# Fitting a nanobody to universal stress protein F

This site on universal stress protein F mixes acidic side chains, exposed backbone and hydrophobic patches, much of it in loops. A binder must cover the nonpolar surface while compensating polar groups for the water they lose. All structures and binding effects here are computed rather than measured, so they may be mistaken.

Target sequence: MFKKIMTPVDLAHKGDLGKALDCAADLAKHYGAEVVYVGVTAATPSSTAHNPEEFEAKLKAFAEEQGKQHGVTVSSKMEMCHDPTTEVDDAIIKATKETGADLVIMASHVPNVFDIVWPSNGGSVAEHVDCSVLVVRS

Starting nanobody: EVQLVESGGGLVQPGGSLRLSCAASGFTDDRYLYSWVRQAPGKGLEWIGRIGYLEGTKYNPSLKSLVTISRDNSKNTLYLQMNSLRAEDTATYYCARRDLFYFGFDYWGQGTTVTVSS

In silico complex, binder last:
């Protein structure tokens, strides 16, 4: 069903996305799919990385660890932008096109169901990607 | 605990301007993205725009010329400046927070009501 599953990664706060990451790996294992881990960064230094090259290396290392841990094929995709917080949805949408992903998996906070029933937040991944989106509630 | 509190709503004449404020706890954390959203009576929610930690903004194209979003980190406050207000801008205005890489908004304010009427 799915051949390439993409999931965003917050390298600064890795533990917060565990259920969504496990879901991506489990589905990839079931379908024999690849998992693409997407990170979004600016060119300026952050607590995560001093430069984009270091960020990309950390993202790749994270993906490889996930692939080893779960026994799935993995890759990584770094997207650069001016303000990652404002541009994260555009970066994810761009990455789906560049990687050819057919499923995007994202976490959602529970119990704030109100956010999920909205049709538009001006760049929502679910509104603007050409592939399936799975929202994993924690 | 996360708190978002909107203020500055009220009655405004057509053609007028208004600035709304949202006081937000934890505002300086680089993990969060803040949006303004409104709901006119009997209508669905309409996204107005958002502002990121590095002050990058994005706006609903239909509202782009009428609104400006800004933030003042020293006051833990984001602002919505609205100009040339019309009766159709009558709505409850909310600020909402999104955790980066999570789908949807995790916290909402209670809203502030703007009425545009002569």
């Amino acid at each position: 069903m799915f051949k390439k599953i993409m999931t965003p990664v917050d390298l600064a706060h890795k533990g917060d996305l565990g259920k969504a990451l496990d879901c991506a790996a489990d589905l990839a294992k079931h379908y024999g799919a690849e998992v693409v881990y997407v990170g979004v960064t600016a060119a300026t230094p952050s607590s995560t990385a001093h430069n984009p090259e270091e960020f990309e290396a950390k993202l790749k290392a994270f993906a490889e660890e996930q692939g080893k841990q779960h026994g799935v094929t993995v890759s990584s995709k770094m997207e650069m932008c001016h303000d990652p917080t404002t541009e994260v949805d555009d970066a994810i949408i761009k990455a789906t096109k560049e990687t050819g992903a057919d499923l995007v998996i994202m976490a959602s906070h529970v119990p704030n169901v109100f956010d999920i029933v909205w049709p538009s937040n001006g760049g929502s991944v679910a509104e603007h990607v050409d592939c399936s989106v799975l929202v994993v509630r924690s | 605990e996360v708190q978002l509190v909107e203020s500055g709503g009220g009655l405004v004449q057509p053609g007028g301007s208004l600035r709304l404020s949202c006081a937000a706890s934890g505002f300086t954390d680089d993990r969060y993205l803040y949006s303004w959203v409104r709901q006119a009576p009997g209508k669905g929610l309409e996204w107005i725009g958002r502002i990121g930690y590095l002050e990058g903004t994005k706006y609903n194209p239909s509202l782009k010329s009428l609104v400006t979003i800004s933030r003042d980190n020293s006051k833990n406050t984001l602002y919505l400046q609205m100009n040339s207000l019309r009766a159709e801008d009558t709505a409850t205005y909310y600020c909402a927070r999104r955790d980066l890489f999570y789908f949807g908004f995790d916290y909402w304010g209670q809203g502030t009501t703007v009425t545009v009427s002569s």

Numbering runs sequentially along each chain, without an antibody scheme. Mutations are always in the nanobody, and each mutant is compared with the parent sequence, the best design so far.

## Mutant 1

Leu33 in CDR1 rests against target Thr85 and Thr86, while Gly104 in CDR3 grazes target Asp115. What do p.Leu33His and p.Gly104Lys do?

Result: Predicted affinity is much lower, and no reliable binding pose emerges. Either added polarity or added bulk could be responsible.

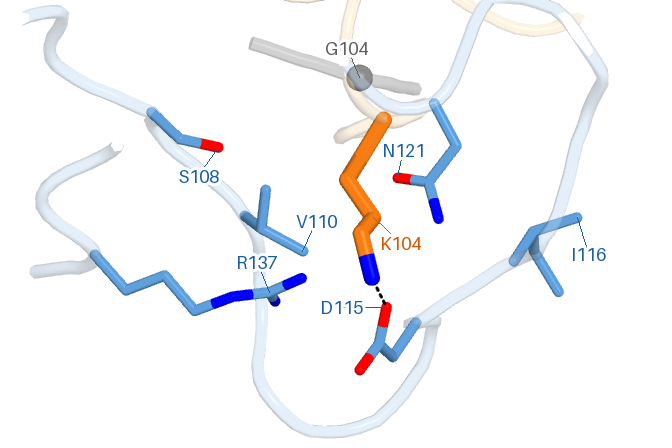
The p.Gly104Lys site, with the old residue gray, the new orange, and target residues including Asp115 and Ile116 blue. In every panel, a dashed line is a polar contact in that particular model; some don't hold up in repeat predictions, and the text doesn't count them.

## Mutant 2

Phe101 in CDR3 contacts target Pro8, Val9, Asp10, Val40 and Val88. How does p.Phe101Ile fare?

Result: Predicted affinity is essentially unchanged, so the parent sequence stays. Isoleucine keeps target Pro8, Val9 and Asp10 but exchanges Val40 and Val88 for Leu17, apparently an even hydrophobic trade here.

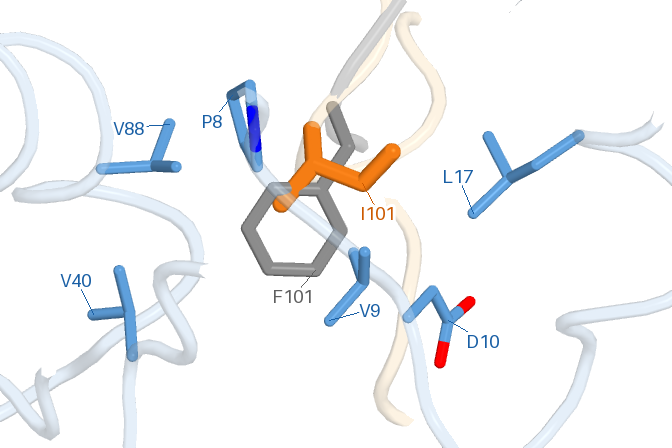
Mutation p.Phe101Ile among target Pro8, Leu17, Val40 and Val88.

## Mutant 3

In CDR3, Arg98 forms a salt bridge with target Asp89. Phe103 contacts target Met106, Ile116, Ala126 and Val135, and its backbone hydrogen-bonds to Ala107 and Ser108. What follows from p.Arg98Thr with p.Phe103Asn?

Result: The calculation disfavors the pair and cannot place the nanobody with confidence. Losing the charge pair, the hydrophobic ring or both may explain this.

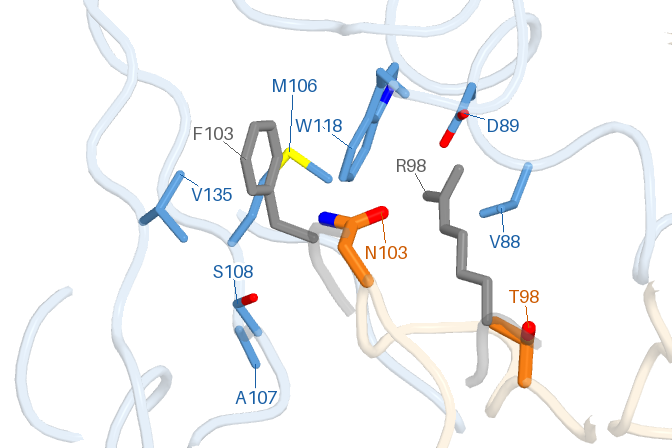
Mutations p.Arg98Thr and p.Phe103Asn with target Asp89, Met106 and Val135.

## Mutant 4

Lys58 in CDR2 pairs with target Asp90 and hydrogen-bonds to the backbone of target Gly122. What is the effect of p.Lys58Glu?

Result: The predicted effect is negative, and the pose is uncertain. Reversing the charge probably turns attraction to Asp90 into repulsion.

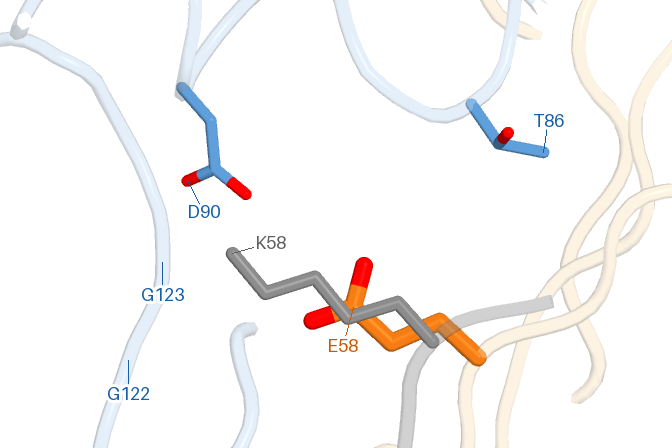
Mutation p.Lys58Glu with target Asp90 and Gly122.

## Mutant 5

The backbone of Gly52 in CDR2 hydrogen-bonds to target Thr86, whereas Tyr107 in CDR3 has no lasting target contact. How do p.Gly52Tyr and p.Tyr107Phe fare?

Result: They are strongly disfavored by the calculation, with no dependable pose. A ring at position 52 plausibly obstructs the close backbone approach, although neither mutation is tested alone.

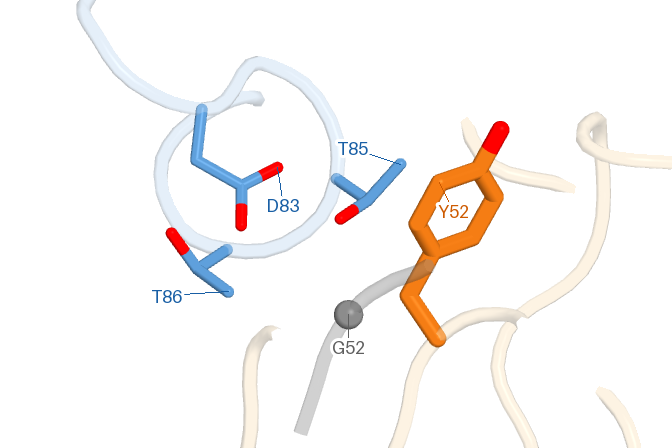
Mutation p.Gly52Tyr with target Asp83, Thr85 and Thr86.

## Mutant 6

Leu54 in CDR2 lies against target Asp83 and bonds to it through the backbone. Asp99 in CDR3 touches and hydrogen-bonds to target His109. What about p.Leu54Gly with p.Asp99Tyr?

Result: The predicted effect is neutral, and neither mutation is kept. Gly54 only brushes target Asp83 and Thr85, while Tyr99 hydrogen-bonds to target Asp10. A loss and a gain may cancel.

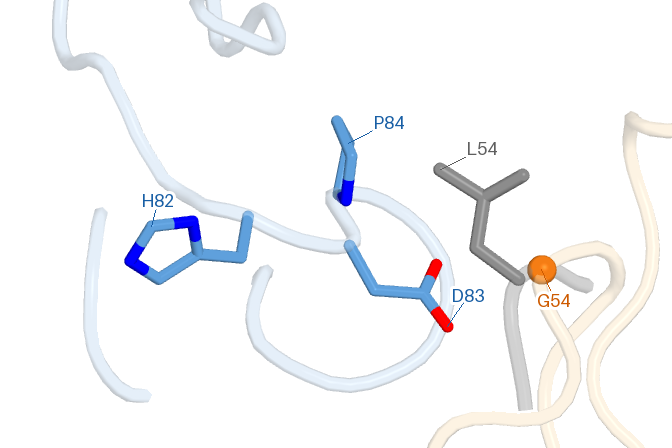
Mutation p.Leu54Gly with target His82, Asp83 and Pro84.

## Mutant 7

Asp99 still meets target His109, and Phe103 the hydrophobic patch around target Val135. What happens with p.Asp99Arg and p.Phe103Ser?

Result: Predicted affinity is higher, and this becomes the parent sequence. Arg99 forms salt bridges with target Asp10 and Asp16 while still touching His109. Ser103 keeps the backbone bond to target Ala107, hydrogen-bonds to Ser108 and touches Trp118. The new charge pairs are a likely source of the gain, but their share is not isolated.

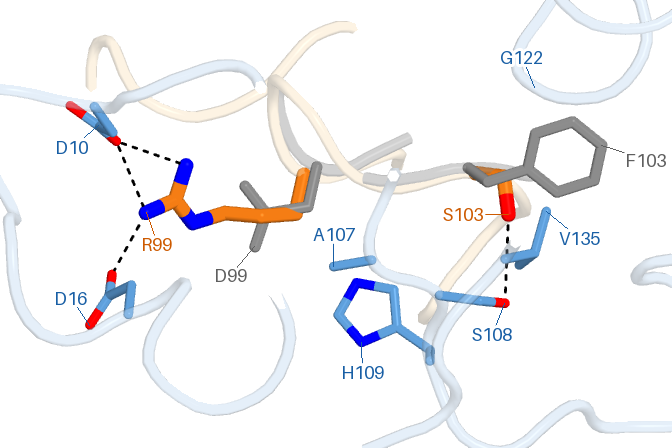
Mutations p.Asp99Arg and p.Phe103Ser with target Asp10, Asp16, Ala107 and Ser108.

## Mutant 8

Leu54 sits against target Asp83, and Ser103 meets target Ala107, Ser108 and Trp118. What do p.Leu54Gly and p.Ser103Phe do together?

Result: The predicted effect is negative. Phe103 reaches target Ala126 and Val135, but Gly54 makes little contact, and neighboring Glu55 loses its backbone bond to target Asp83. A loosened CDR2 may be the cost.

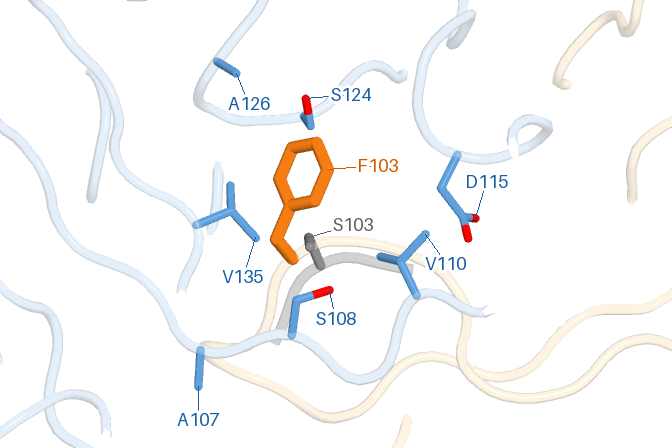
Mutation p.Ser103Phe with target Ala107, Ala126 and Val135.

## Mutant 9

Leu100 in CDR3 contacts target Thr85 and Val88, and Ser103 bonds to target Ala107 and Ser108. How does p.Leu100Tyr with p.Ser103Phe compare?

Result: The calculation favors this mutant, and both mutations are carried forward. Tyr100 keeps leucine's partners, while Phe103 retains the Ala107 bond and meets target Ile116 and Val135. The larger side chains may bury more surface, though neither earns the credit alone.

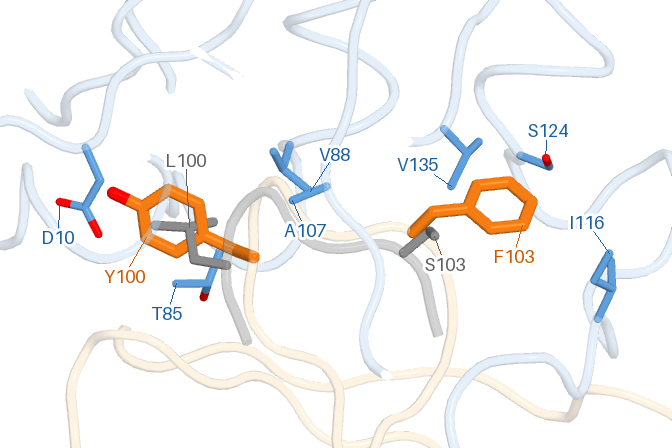
Mutations p.Leu100Tyr and p.Ser103Phe with target Thr85, Val88, Ile116 and Val135.

## Mutant 10

Gly52 bonds to target Thr86, and Phe105 in CDR3 leans on target Trp118. What is expected from p.Gly52Ser and p.Phe105Leu?

Result: Predicted affinity falls sharply, leaving no trustworthy pose. Together with mutant 5, this suggests that position 52 has no room for a side chain, although both mutants carry a second change.

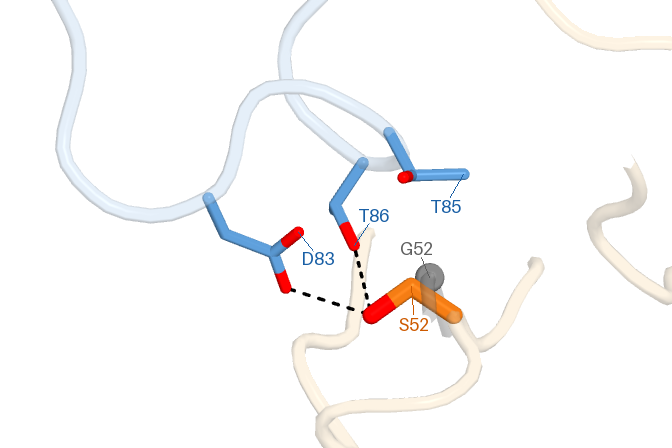
Mutation p.Gly52Ser with target Asp83, Thr85 and Thr86.

## Mutant 11

Leu54 offers target Asp83 both packing and a backbone hydrogen bond. What does p.Leu54Ser do alone?

Result: The predicted effect is strongly negative. Ser54 still touches Asp83, but both it and binder Glu55 lose their backbone bonds to that residue. Leucine may hold the loop in a bonding shape; if so, Tyr99 perhaps offset its absence in mutant 6.

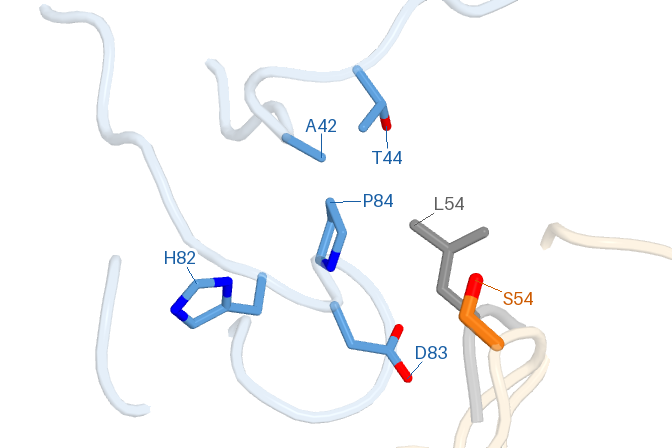
Mutation p.Leu54Ser with target Ala42, Asp83 and Pro84.

## Mutant 12

Phe101 now touches target Pro8, Val9, Asp10, Leu17, Val40, Val88 and Ile92. How does p.Phe101Ile fare in this parent sequence?

Result: Predicted affinity rises, and Ile101 is kept. It touches only target Pro8, Val9, Asp10 and Leu17, so the contacts do not explain the gain. Because the same mutation is neutral in mutant 2, binder Arg99 and Tyr100 presumably alter what fits best beside them.

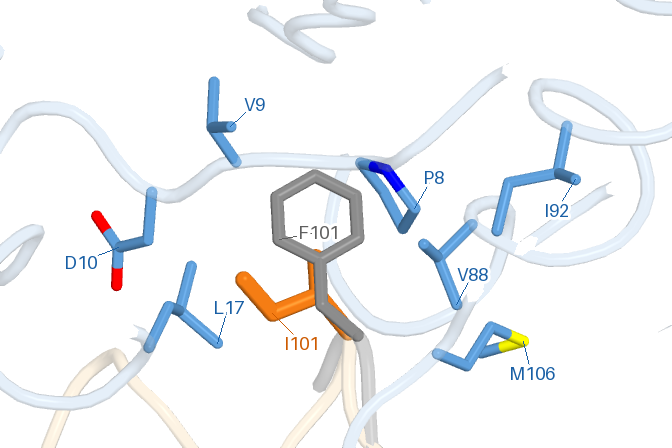
Mutation p.Phe101Ile among target Pro8, Leu17, Val88 and Ile92.

## Mutant 13

The backbone of Tyr53 in CDR2 bonds to target Thr85, and Arg98 pairs with target Asp89. What follows from p.Tyr53Glu and p.Arg98Phe?

Result: The calculation heavily disfavors them. Glu53 keeps the backbone bond but brings negative charge near target Asp83. Phe98 touches target Asn121 and cannot replace the salt bridge. Both changes probably suit this acidic surface poorly.

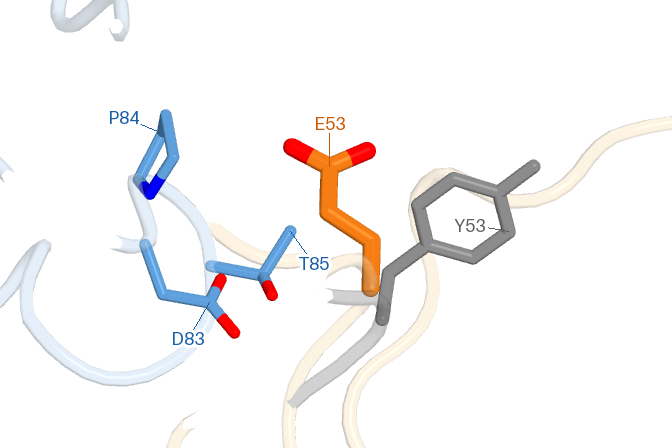
Mutation p.Tyr53Glu with target Asp83, Pro84 and Thr85.

## Mutant 14

Leu33 touches target Thr85, and Ile101 lies among target Pro8, Val9, Asp10 and Leu17. What do p.Leu33Thr and p.Ile101Phe do?

Result: Predicted affinity is lower. Thr33 still meets Thr85, Phe101 trades target Leu17 for Val40 and Val88, and binder Arg50 loses its salt bridge to target Asp89. Undoing mutant 12 could account for the decline, leaving threonine's role unclear.

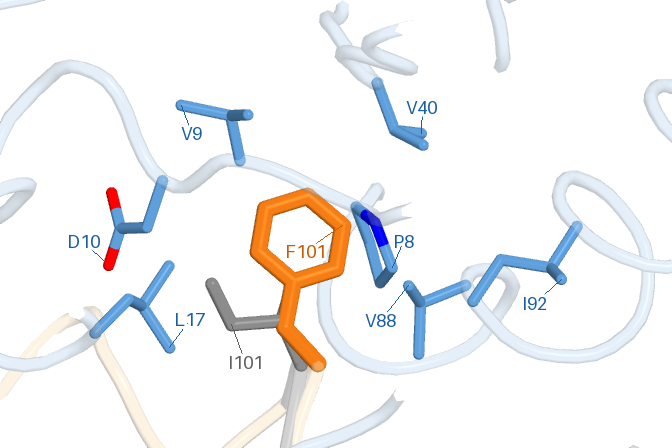
Mutation p.Ile101Phe among target Pro8, Leu17, Val40 and Val88.

## Mutant 15

Leu54 engages target Asp83, while Tyr100 covers target Asp10, Thr85 and Val88. How do p.Leu54Arg and p.Tyr100Leu fare?

Result: The predicted effect is large and negative. Arg54 keeps the Asp83 bond and adds hydrogen bonds to target Thr44 and the Pro45 backbone. However, Leu100 misses Asp10, binder Arg31 loses its salt bridge to target Asp16, and binder Phe103 leaves target Ile116. These losses may outweigh the added bonds.

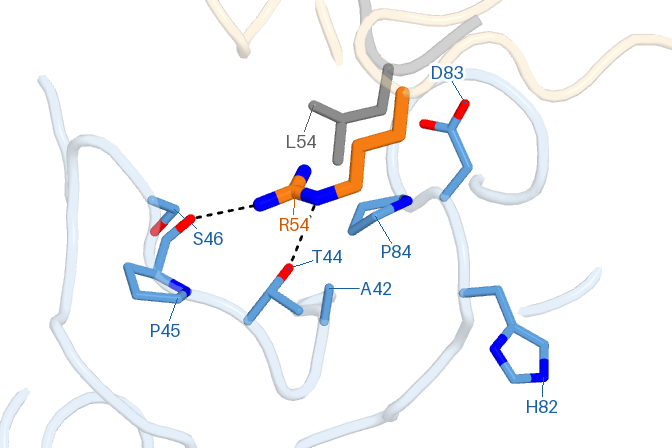
Mutation p.Leu54Arg with target Thr44, Pro45 and Asp83.

## Mutant 16

With Leu54 still on target Asp83 and Tyr100 on target Asp10, Thr85 and Val88, what comes of p.Leu54Gly and p.Tyr100Leu?

Result: Predicted affinity is far lower. Gly54 scarcely reaches the target, binder Glu55 loses its Asp83 bond, and Leu100 again lacks the Asp10 contact. The pattern suggests that Tyr100 matters, though position 54 changes in both mutants that remove it.

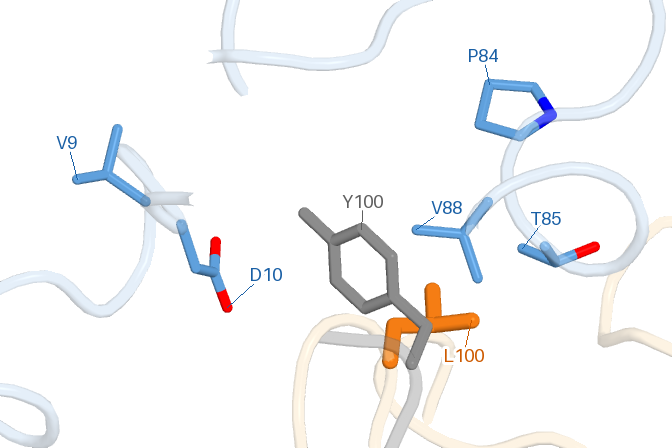
Mutation p.Tyr100Leu with target Asp10, Thr85 and Val88.

## What the predictions favor

Mutant 12 is the best overall, carrying p.Asp99Arg, p.Leu100Tyr and p.Phe101Ile. Its predicted affinity is far higher than that of the starting nanobody, and its interface is modelled with moderate confidence.

Final sequence: EVQLVESGGGLVQPGGSLRLSCAASGFTDDRYLYSWVRQAPGKGLEWIGRIGYLEGTKYNPSLKSLVTISRDNSKNTLYLQMNSLRAEDTATYYCARRRYIYFGFDYWGQGTTVTVSS

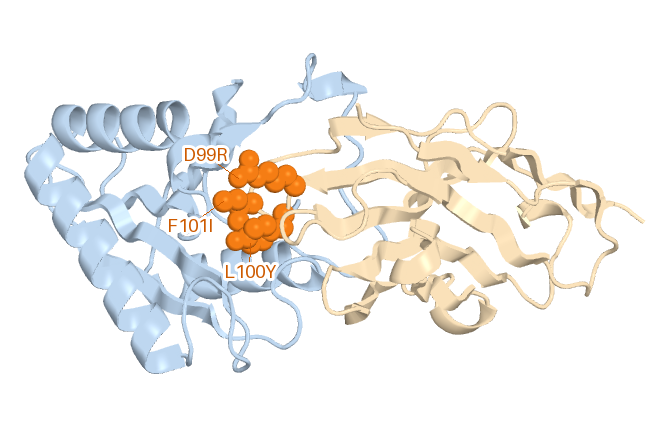
The final complex, with the target pale blue, the nanobody pale orange and side chains that differ from the start as orange spheres.

The predictions favor positive charge facing the target's aspartates: binder Arg50 and Arg98 at Asp89, Lys58 at Asp90, Arg31 at Asp16, and Arg99 at both Asp10 and Asp16. In CDR3 they favor aromatic Tyr100 over target Thr85 and Val88 and, alongside it, branched Ile101 near target Pro8 and Leu17. Binder Tyr102 and Phe103 hold the target segment around Ala107, although serine at 103 also appears in a favored mutant.

In CDR2, Gly52 and Leu54 appear to support backbone bonds to the target stretch from Asp83 to Thr86. The calculations argue against a side chain at 52, a small residue at 54, acidic residues at 53 or 58, and removal of Arg98, with single-mutation evidence only for Ser54 and Glu58.